# Nanobody mutations at the surface of a Monilinia SUI1 domain-containing protein

The target is a SUI1 domain-containing protein from the fungus Monilinia, possibly a single domain of it.

Target sequence: MLPPIKMEQVENLKTVDPFADAGDVDLKSTNKIHIRSQQVSGPTKRDKEGNVKPRLVTTISGLPDRFDKKKILQFIKKKLACAGTIINDETWGEVIQLQGDLREEVQDFVSDRNGLELSRDLIVLH

Starting nanobody: EVQLVESGGGLVQTGGSLRLSCTASGSLSSVKNMGWYRQVPGTQYELVAGIDSSFDPYYEDSVKGRFTISRDNAKNTLYLQMNSLKPEDTGMYYCAGLWKGQPSASWGQGTQVTVSS

Here is the predicted structure of the unmutated complex.
Amino acid sequence: MLPPIKMEQVENLKTVDPFADAGDVDLKSTNKIHIRSQQVSGPTKRDKEGNVKPRLVTTISGLPDRFDKKKILQFIKKKLACAGTIINDETWGEVIQLQGDLREEVQDFVSDRNGLELSRDLIVLH
Amino acid sequence: EVQLVESGGGLVQTGGSLRLSCTASGSLSSVKNMGWYRQVPGTQYELVAGIDSSFDPYYEDSVKGRFTISRDNAKNTLYLQMNSLKPEDTGMYYCAGLWKGQPSASWGQGTQVTVSS
């Protein structure tokens, strides 16, 4: 009946081998997962009350390679009712970009037991 | 939890128009993202049109120029005007929205759109 976000969909966000990175504590990097909100260029928008509305995107970089970024993007788009895409960054490789300011919602997803189950200590909100 | 109720679906001939409505039990002024999804038989759910807190609309390429998303905060209602409908637009259309303070979007029950050739 519902187009729900279900628990089994969360379990499919990882690679086929969930232990692929198990023995590889990223020794070359103690890198964190970075969640940023950025204003994008474009015409200034105003809401119906006349307030300036910045155009914002949220990016997620630094996710471990064991995670399938395309599957995560599909899940997040349903979970947060947002548009999104994967962009390529010179430093971070594949970065998930979402429409809007969704930093807190993404942090909750990354650290949730029903999400990616990563420690909040790994997350940097910008 | 915000509840969403869609209406306006139905059967229409190719080239016709429909206007979908989605009424929310909560204020749209506190919504972060809101949009219309569809599931065409044999496909995954796709975001057809969306609008964020900056009022910038997003449209899937296949509907650009034919569909227009809009919202009326006074009526707590999101609209999707669908023009020049094609059989490929047939599917179940869902309204979804993410409110401030909620970890997940709320979803409606869906309204069927069927476009006959």
């Amino acid at each position: 009946m519902l187009p729900p976000i279900k628990m089994e969909q969360v379990e499919n966000l990882k690679t086929v081998d969930p232990f692929a990175d198990a023995g590889d504590v990223d020794l070359k990097s103690t890198n964190k997962i970075h969640i940023r909100s950025q204003q994008v260029s474009g015409p200034t928008k105003r809401d119906k009350e006349g307030n300036v509305k910045p155009r914002l995107v949220t990016t997620i970089s630094g996710l471990p390679d064991r995670f399938d970024k395309k599957k995560i993007l599909q899940f997040i788009k349903k979970k947060l009712a947002c548009a999104g895409t994967i962009i390529n960054d010179e430093t971070w490789g594949e970065v998930i970009q979402l429409q809007g300011d969704l930093r807190e919602e993404v942090q909750d997803f990354v650290s949730d037991r029903n999400g990616l189950e990563l420690s909040r200590d790994l997350i940097v909100l910008h | 939890e915000v509840q969403l109720v869609e209406s306006g679906g139905g059967l229409v001939q190719t080239g016709g128009s429909l206007r979908l409505s989605c009424t929310a039990s909560g204020s749209l002024s506190s919504v972060k993202n809101m949009g219309w999804y569809r599931q065409v038989p044999g496909t995954q759910y796709e975001l057809v049109a969306g609008i964020d807190s900056s009022f910038d609309p997003y449209y899937e390429d296949s509907v650009k120029g034919r569909f227009t998303i809009s919202r009326d905060n006074a009526k707590n209602t999101l609209y999707l005007q669908m023009n020049s409908l094609k059989p490929e637009d047939t599917g179940m259309y869902y309204c979804a929205g993410l409110w401030k303070g909620q970890p997940s979007a709320s979803w409606g029950q869906g309204t069927q759109v069927t476009v006959s050739s």

The site spans a helix end and its adjoining loop (Lys77 to Ala83), a basic loop (Lys45, Lys53, Arg55) and the stretch from Gln99 to Glu105. The nanobody initially meets the helix with its framework and CDR3, the basic loop and Gln99 with CDR2, and Ala81, Cys82, Asp101 and Glu105 with CDR1. Numbering is sequential along each chain and follows no antibody scheme. Every binding outcome, like every structure, is computed rather than measured.

## Trial 1: D52T

D52T is predicted to bind more tightly than the start and becomes the working design. Thr52 stays against target Gln99 without the aspartate's hydrogen bond, while binder Asn33 and Asp56 gain hydrogen bonds to that glutamine. These may outweigh the losses, which include Asp56's salt bridge to target Lys45.

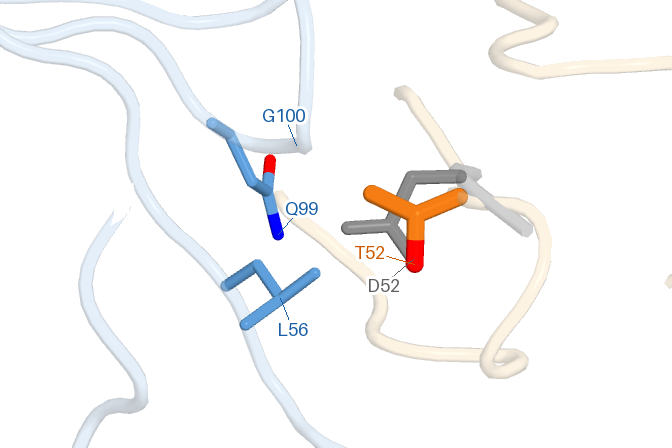
D52T beside target Gln99, with the old side chain gray, the new one orange and target residues blue. Dashes in these pictures mark polar contacts in a single prediction; only those that persist from model to model count as bonds in the text.

## Trial 2: D56Y

D56Y leaves predicted binding about the same and is not kept. The tyrosine still rests against target Arg55 but gives up the salt bridge there and the hydrogen bonding to target Gln99. A negative charge therefore seems dispensable at this position.

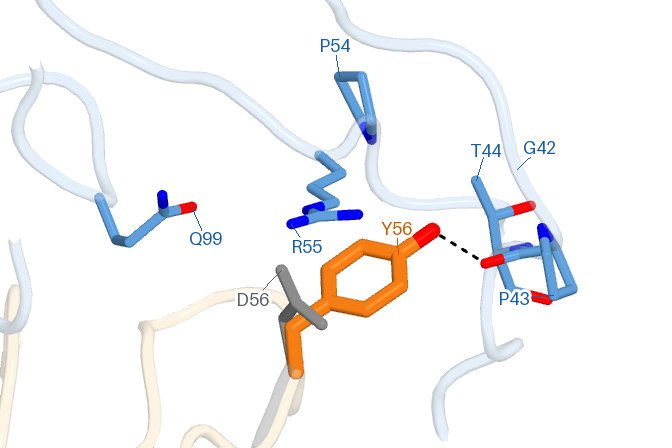
D56Y with target Thr44, Pro54, Arg55 and Gln99.

## Trial 3: F55L+D56S+L98W

F55L+D56S+L98W is far less likely to bind, by the model. In the working design, Phe55 lies against target Asp47 and Lys48, Asp56 engages target Arg55 and Gln99, and Leu98 meets target Leu80 and Glu105. The variant cannot be placed reliably, so the cause is unresolved.

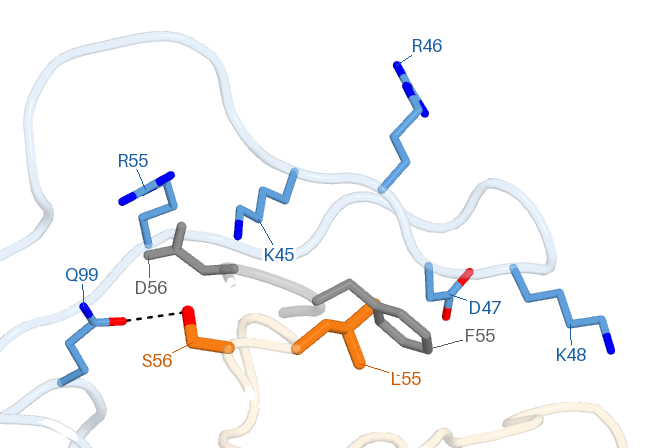
D56S and F55L near target Asp47, Lys48, Arg55 and Gln99.

## Trial 4: T52D+D56Y+P103K

For T52D+D56Y+P103K the predicted effect is positive, and all three are carried forward. The restored Asp52 regains its hydrogen bond to target Gln99. Tyr56 leans on target Arg55 without a salt bridge and keeps its backbone bond to Gln99, while binder Phe55 gains contact with target Lys45. Lys103, like the proline, only grazes the target. No single mutation can be credited.

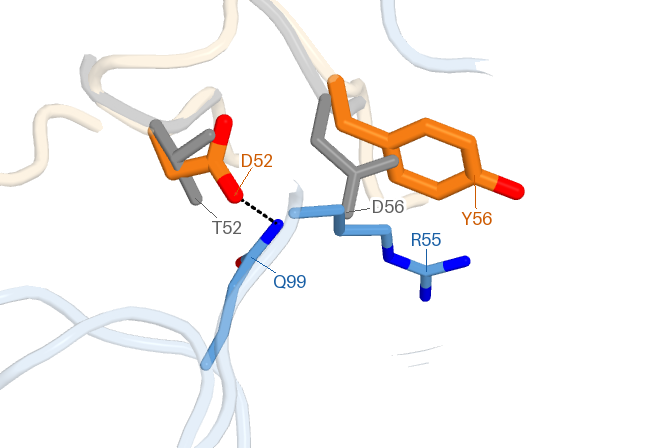
D56Y and T52D beside target Arg55 and Gln99.

## Trial 5: S54R+F55Y+G97D

With S54R+F55Y+G97D, predicted binding is much weaker. Ser54 and Phe55 contact target Lys53 and Lys45 beforehand, and Gly97 brushes target Ala81. No dependable complex emerges, so repulsion of Arg54 by the basic loop and crowding by Asp97 are only conjectures.

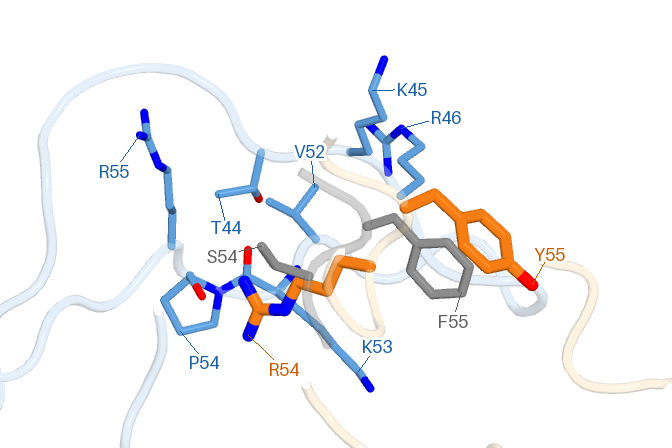
S54R and F55Y overlaid on the earlier design's pose, near target Lys45 and Lys53.

## Trial 6: N33S+S54A+F55G+Q102S

N33S+S54A+F55G+Q102S is predicted to bind more tightly and becomes the working design. Ser33 keeps the contact with target Cys82 and hydrogen-bonds to the backbone of target Ala81. The backbones of Ala54 and Gly55 now bond to target Lys53 and Lys45, and binder Tyr56 reaches target Thr44. Ser102 remains peripheral. Smaller side chains may let CDR2 settle against the basic loop, although their contributions are not separated.

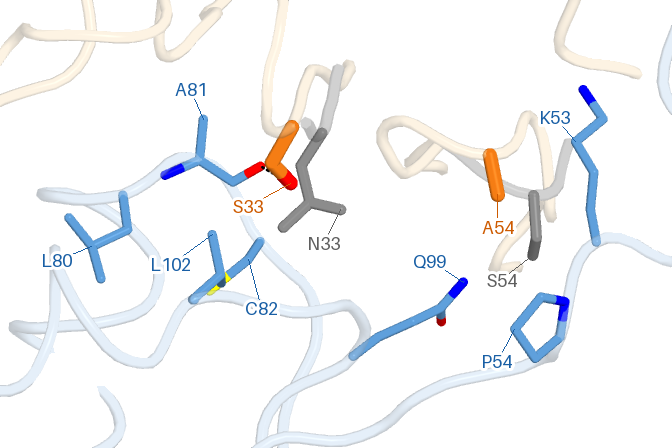
N33S and S54A with target Lys53, Ala81 and Cys82.

## Trial 7: G35S+A54L+Y56R

The predicted effect of G35S+A54L+Y56R is strongly negative. Tyr56 nestles among target Thr44, Lys45, Lys53, Pro54 and Arg55, hydrogen-bonding to that loop's backbone, whereas Arg56 retains only the Arg55 contact. Binder Asp52 also loses target Gln99. A new bond from Ser35 to target Ala81 apparently cannot compensate, and arginine may be a poor match for so basic a loop.

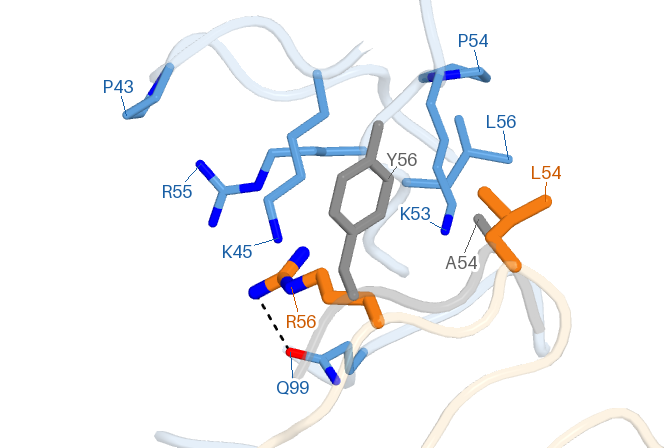
Y56R and A54L among target Lys45, Lys53, Pro54 and Arg55.

## Trial 8: D52S+G55A+L98Y+A105S

D52S+G55A+L98Y+A105S is predicted to bind far more weakly. Ser52 loses target Gln99, and Ala55 lacks glycine's backbone bond to target Lys45. Tyr98 keeps the leucine's partners, and Ser105 adds hydrogen bonds to the backbone of target Lys78 and Lys79. The losses in CDR2 seem to outweigh the gains in CDR3.

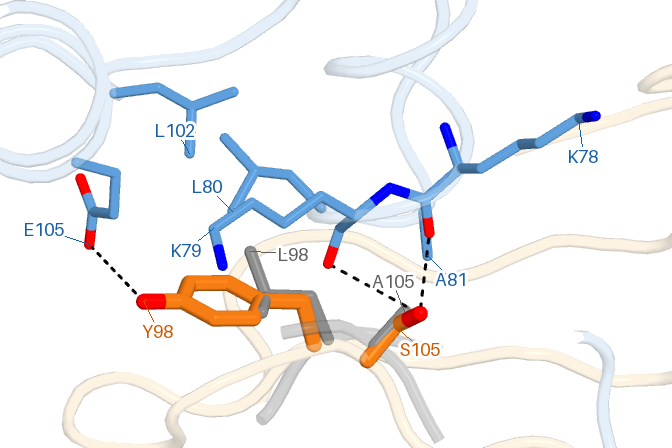
A105S and L98Y with target Lys78, Lys79, Leu80 and Glu105.

## Trial 9: S33I+D52N+Y56Q

By the model, S33I+D52N+Y56Q is much less likely to bind. It replaces side chains that hydrogen-bond to the target at Ala81, Gln99 and the basic loop, respectively. Its placement is too uncertain to show which loss matters most.

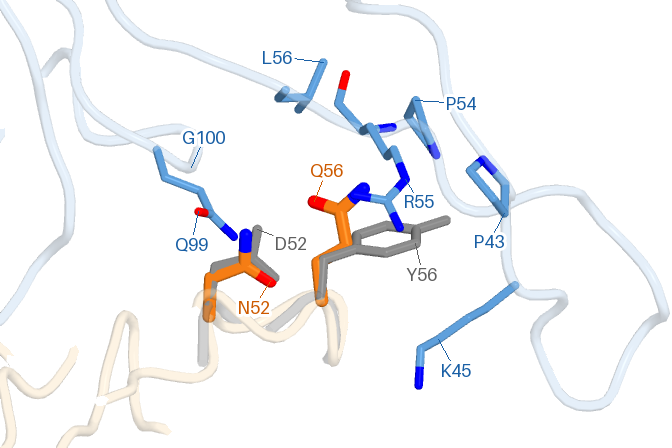
Y56Q and D52N overlaid on the earlier design's pose, near target Lys45, Arg55 and Gln99.

## Trial 10: S33H

S33H makes predicted binding weaker. Histidine touches target Cys82 and Leu102 and bonds to the backbone of target Gln99, but serine's bond to target Ala81 disappears. Binder Lys32 also loses its contact with Leu102, suggesting that the larger ring competes with its neighbour for space.

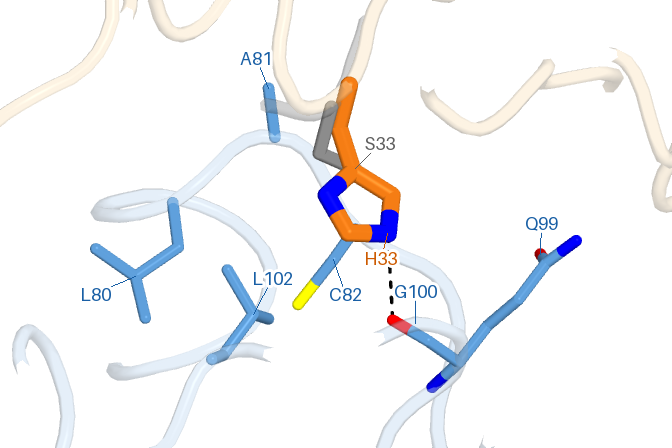
S33H among target Ala81, Cys82, Gln99 and Leu102.

## Trial 11: Y56R+P57F+G97T+S104R

Y56R+P57F+G97T+S104R has a large negative predicted effect. It removes the tyrosine from the target's basic loop and the serine that bonds to target Lys79, while Pro57 and Gly97 have little contact to lose. Both arginines could meet like charges, but no reliable complex is available to check this.

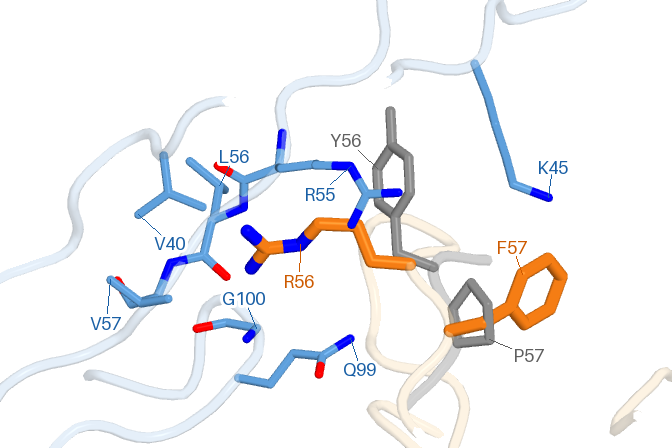
Y56R and P57F overlaid on the earlier design's pose, near target Lys45, Arg55 and Gln99.

## Trial 12: M34Y+D52N+A105K

Predicted binding of M34Y+D52N+A105K is far weaker. The nanobody shifts, with Asn52 moving to target Ala81 and Cys82 and Lys105 forming a salt bridge to target Glu8. Binder Ser33 and Tyr34 lack the earlier hydrogen bonds to Ala81, and binder Lys32 loses target Asp101 and Leu102. The new contacts appear to be a poor exchange.

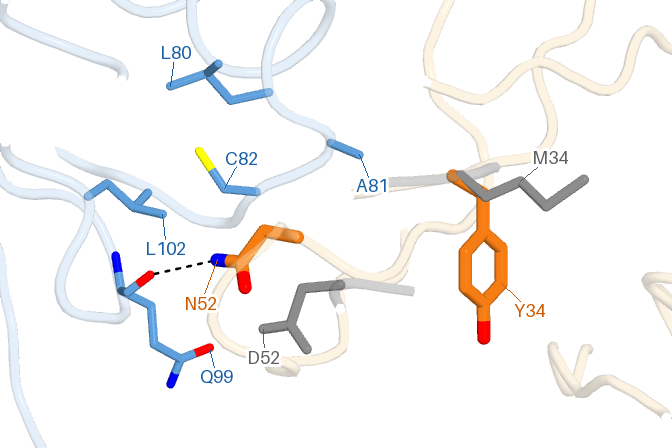
D52N and M34Y near target Ala81, Cys82 and Gln99, with the old binder overlaid on the new pose.

## Trial 13: S33P+G55Y+Y56D

S33P+G55Y+Y56D is predicted to bind much more weakly. Pro33 has no hydroxyl to offer target Ala81. In a shifted arrangement, Tyr55 lies against target Arg55 and Leu56, Asp56 only skims target Lys45, and binder Asp52 leaves target Gln99. Complementary charge does not seem to replace the fit of Tyr56 here.

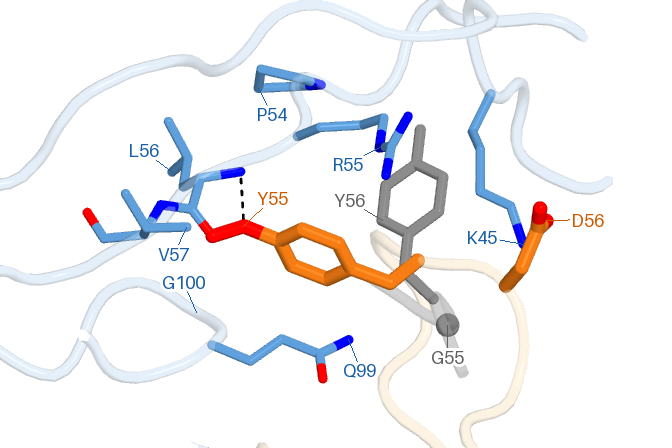
Y56D and G55Y with target Lys45, Arg55, Leu56 and Gln99.

## Trial 14: S33L+Y56M+A105S

S33L+Y56M+A105S leaves the nanobody far less likely to bind, by the model. Leucine and methionine lack the hydroxyls that Ser33 and Tyr56 can offer the target backbone, and serine replaces an alanine resting on target Ala81. Lost hydrogen bonding is a plausible cause, though the variant has no trustworthy placement.

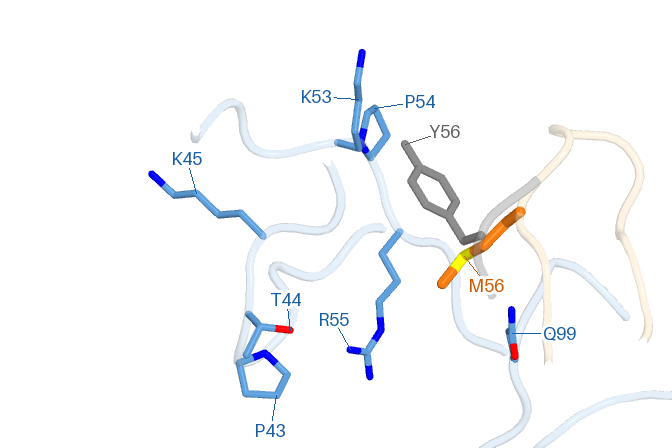
Y56M among target Thr44, Lys45, Lys53, Pro54 and Arg55.

## Trial 15: S33R+P57R+Y58F+S104T

For S33R+P57R+Y58F+S104T, predicted binding is much weaker. Arg33 gains a salt bridge to target Glu105, but binder Lys32 loses target Asp101 and Leu102, and binder Asp52 loses its bond to target Gln99. Phe58 and Thr104 preserve their predecessors' contacts, and Arg57 finds no stable partner. Bulk at position 33 may again disturb its neighbours.

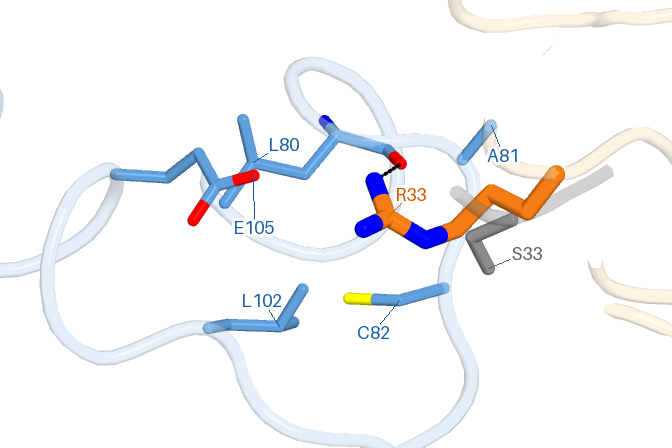
S33R with target Leu80, Ala81, Leu102 and Glu105.

## Trial 16: K32Y

The predicted effect of K32Y is negative. Tyrosine lies against target Leu102 and Glu105 but forfeits lysine's salt bridge to Glu105 and its bond to the backbone of target Asp101. This acidic patch appears to prefer a positive charge to an aromatic ring.

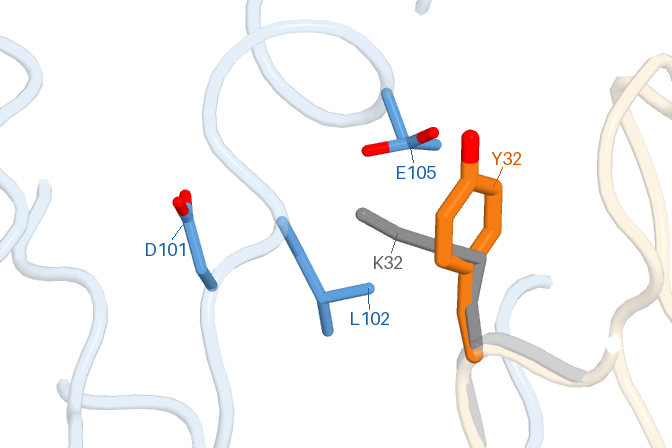
K32Y beside target Asp101, Leu102 and Glu105.

## Trial 17: M34I+G55F+Y58S+S104R

M34I+G55F+Y58S+S104R is predicted to bind more weakly. Ile34 and Phe55 lack the earlier backbone bonds to target Ala81 and Lys45. Ser58 trades contact with target Ala83 for a bond to target Gln99, and Arg104 touches target Lys79 without serine's hydrogen bond. The lost bonds may account for the decline, but no mutation is isolated.

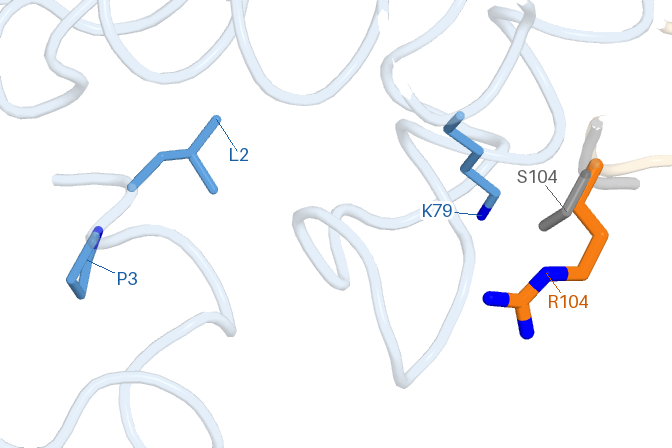
S104R near target Leu2, Pro3 and Lys79.

## Final design: N33S+S54A+F55G+D56Y+Q102S+P103K

The best design is the one from trial 6, predicted to bind far more tightly than the start, with a confidently modelled interface. Position 52 is back to its original aspartate.

Final sequence: EVQLVESGGGLVQTGGSLRLSCTASGSLSSVKSMGWYRQVPGTQYELVAGIDSAGYPYYEDSVKGRFTISRDNAKNTLYLQMNSLKPEDTGMYYCAGLWKGSKSASWGQGTQVTVSS

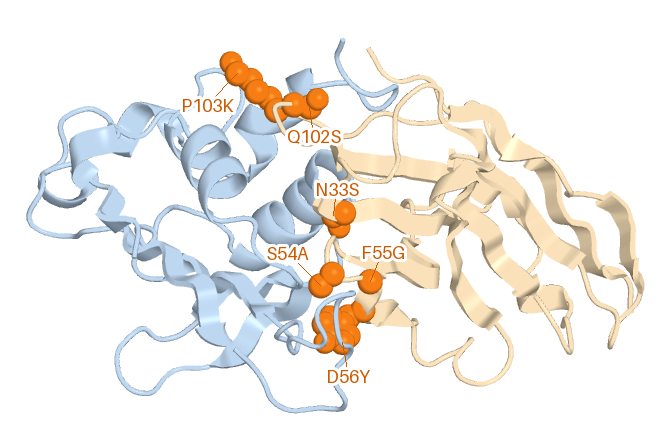
The final complex, with the target pale blue, the binder pale orange and side chains that differ from the start as orange spheres.

## What this target wants from a binder

In CDR1, the predictions favor a positive Lys32 facing target Asp101 and Glu105, and a small, polar Ser33 bonding to target Ala81. Single mutations support both choices. The backbone of binder Met34 also pairs with Ala81.

In CDR2, they favor small Ala54 and Gly55, whose backbones bond to the basic loop, beside an aromatic Tyr56 that fits into it. This evidence comes from combined mutations, and tyrosine alone is neutral in an earlier background. Asp52 holds target Gln99, although threonine does better in the starting design.

Around the target helix, binder Tyr37, Tyr45, Leu47, Leu98 and Trp107 supply aromatic and aliphatic surface, while Ser104 and the Ala105 backbone bond to target Lys79. Binder Lys103 pairs with target Asp112 in the final model. None of these is tested alone.

The predictions disfavor bulk at binder position 33, loss of the charge at 32, and combinations that replace Gly55 or Tyr56 or bring arginine to the basic loop. New salt bridges elsewhere do not rescue variants that lose the central hydrogen bonds.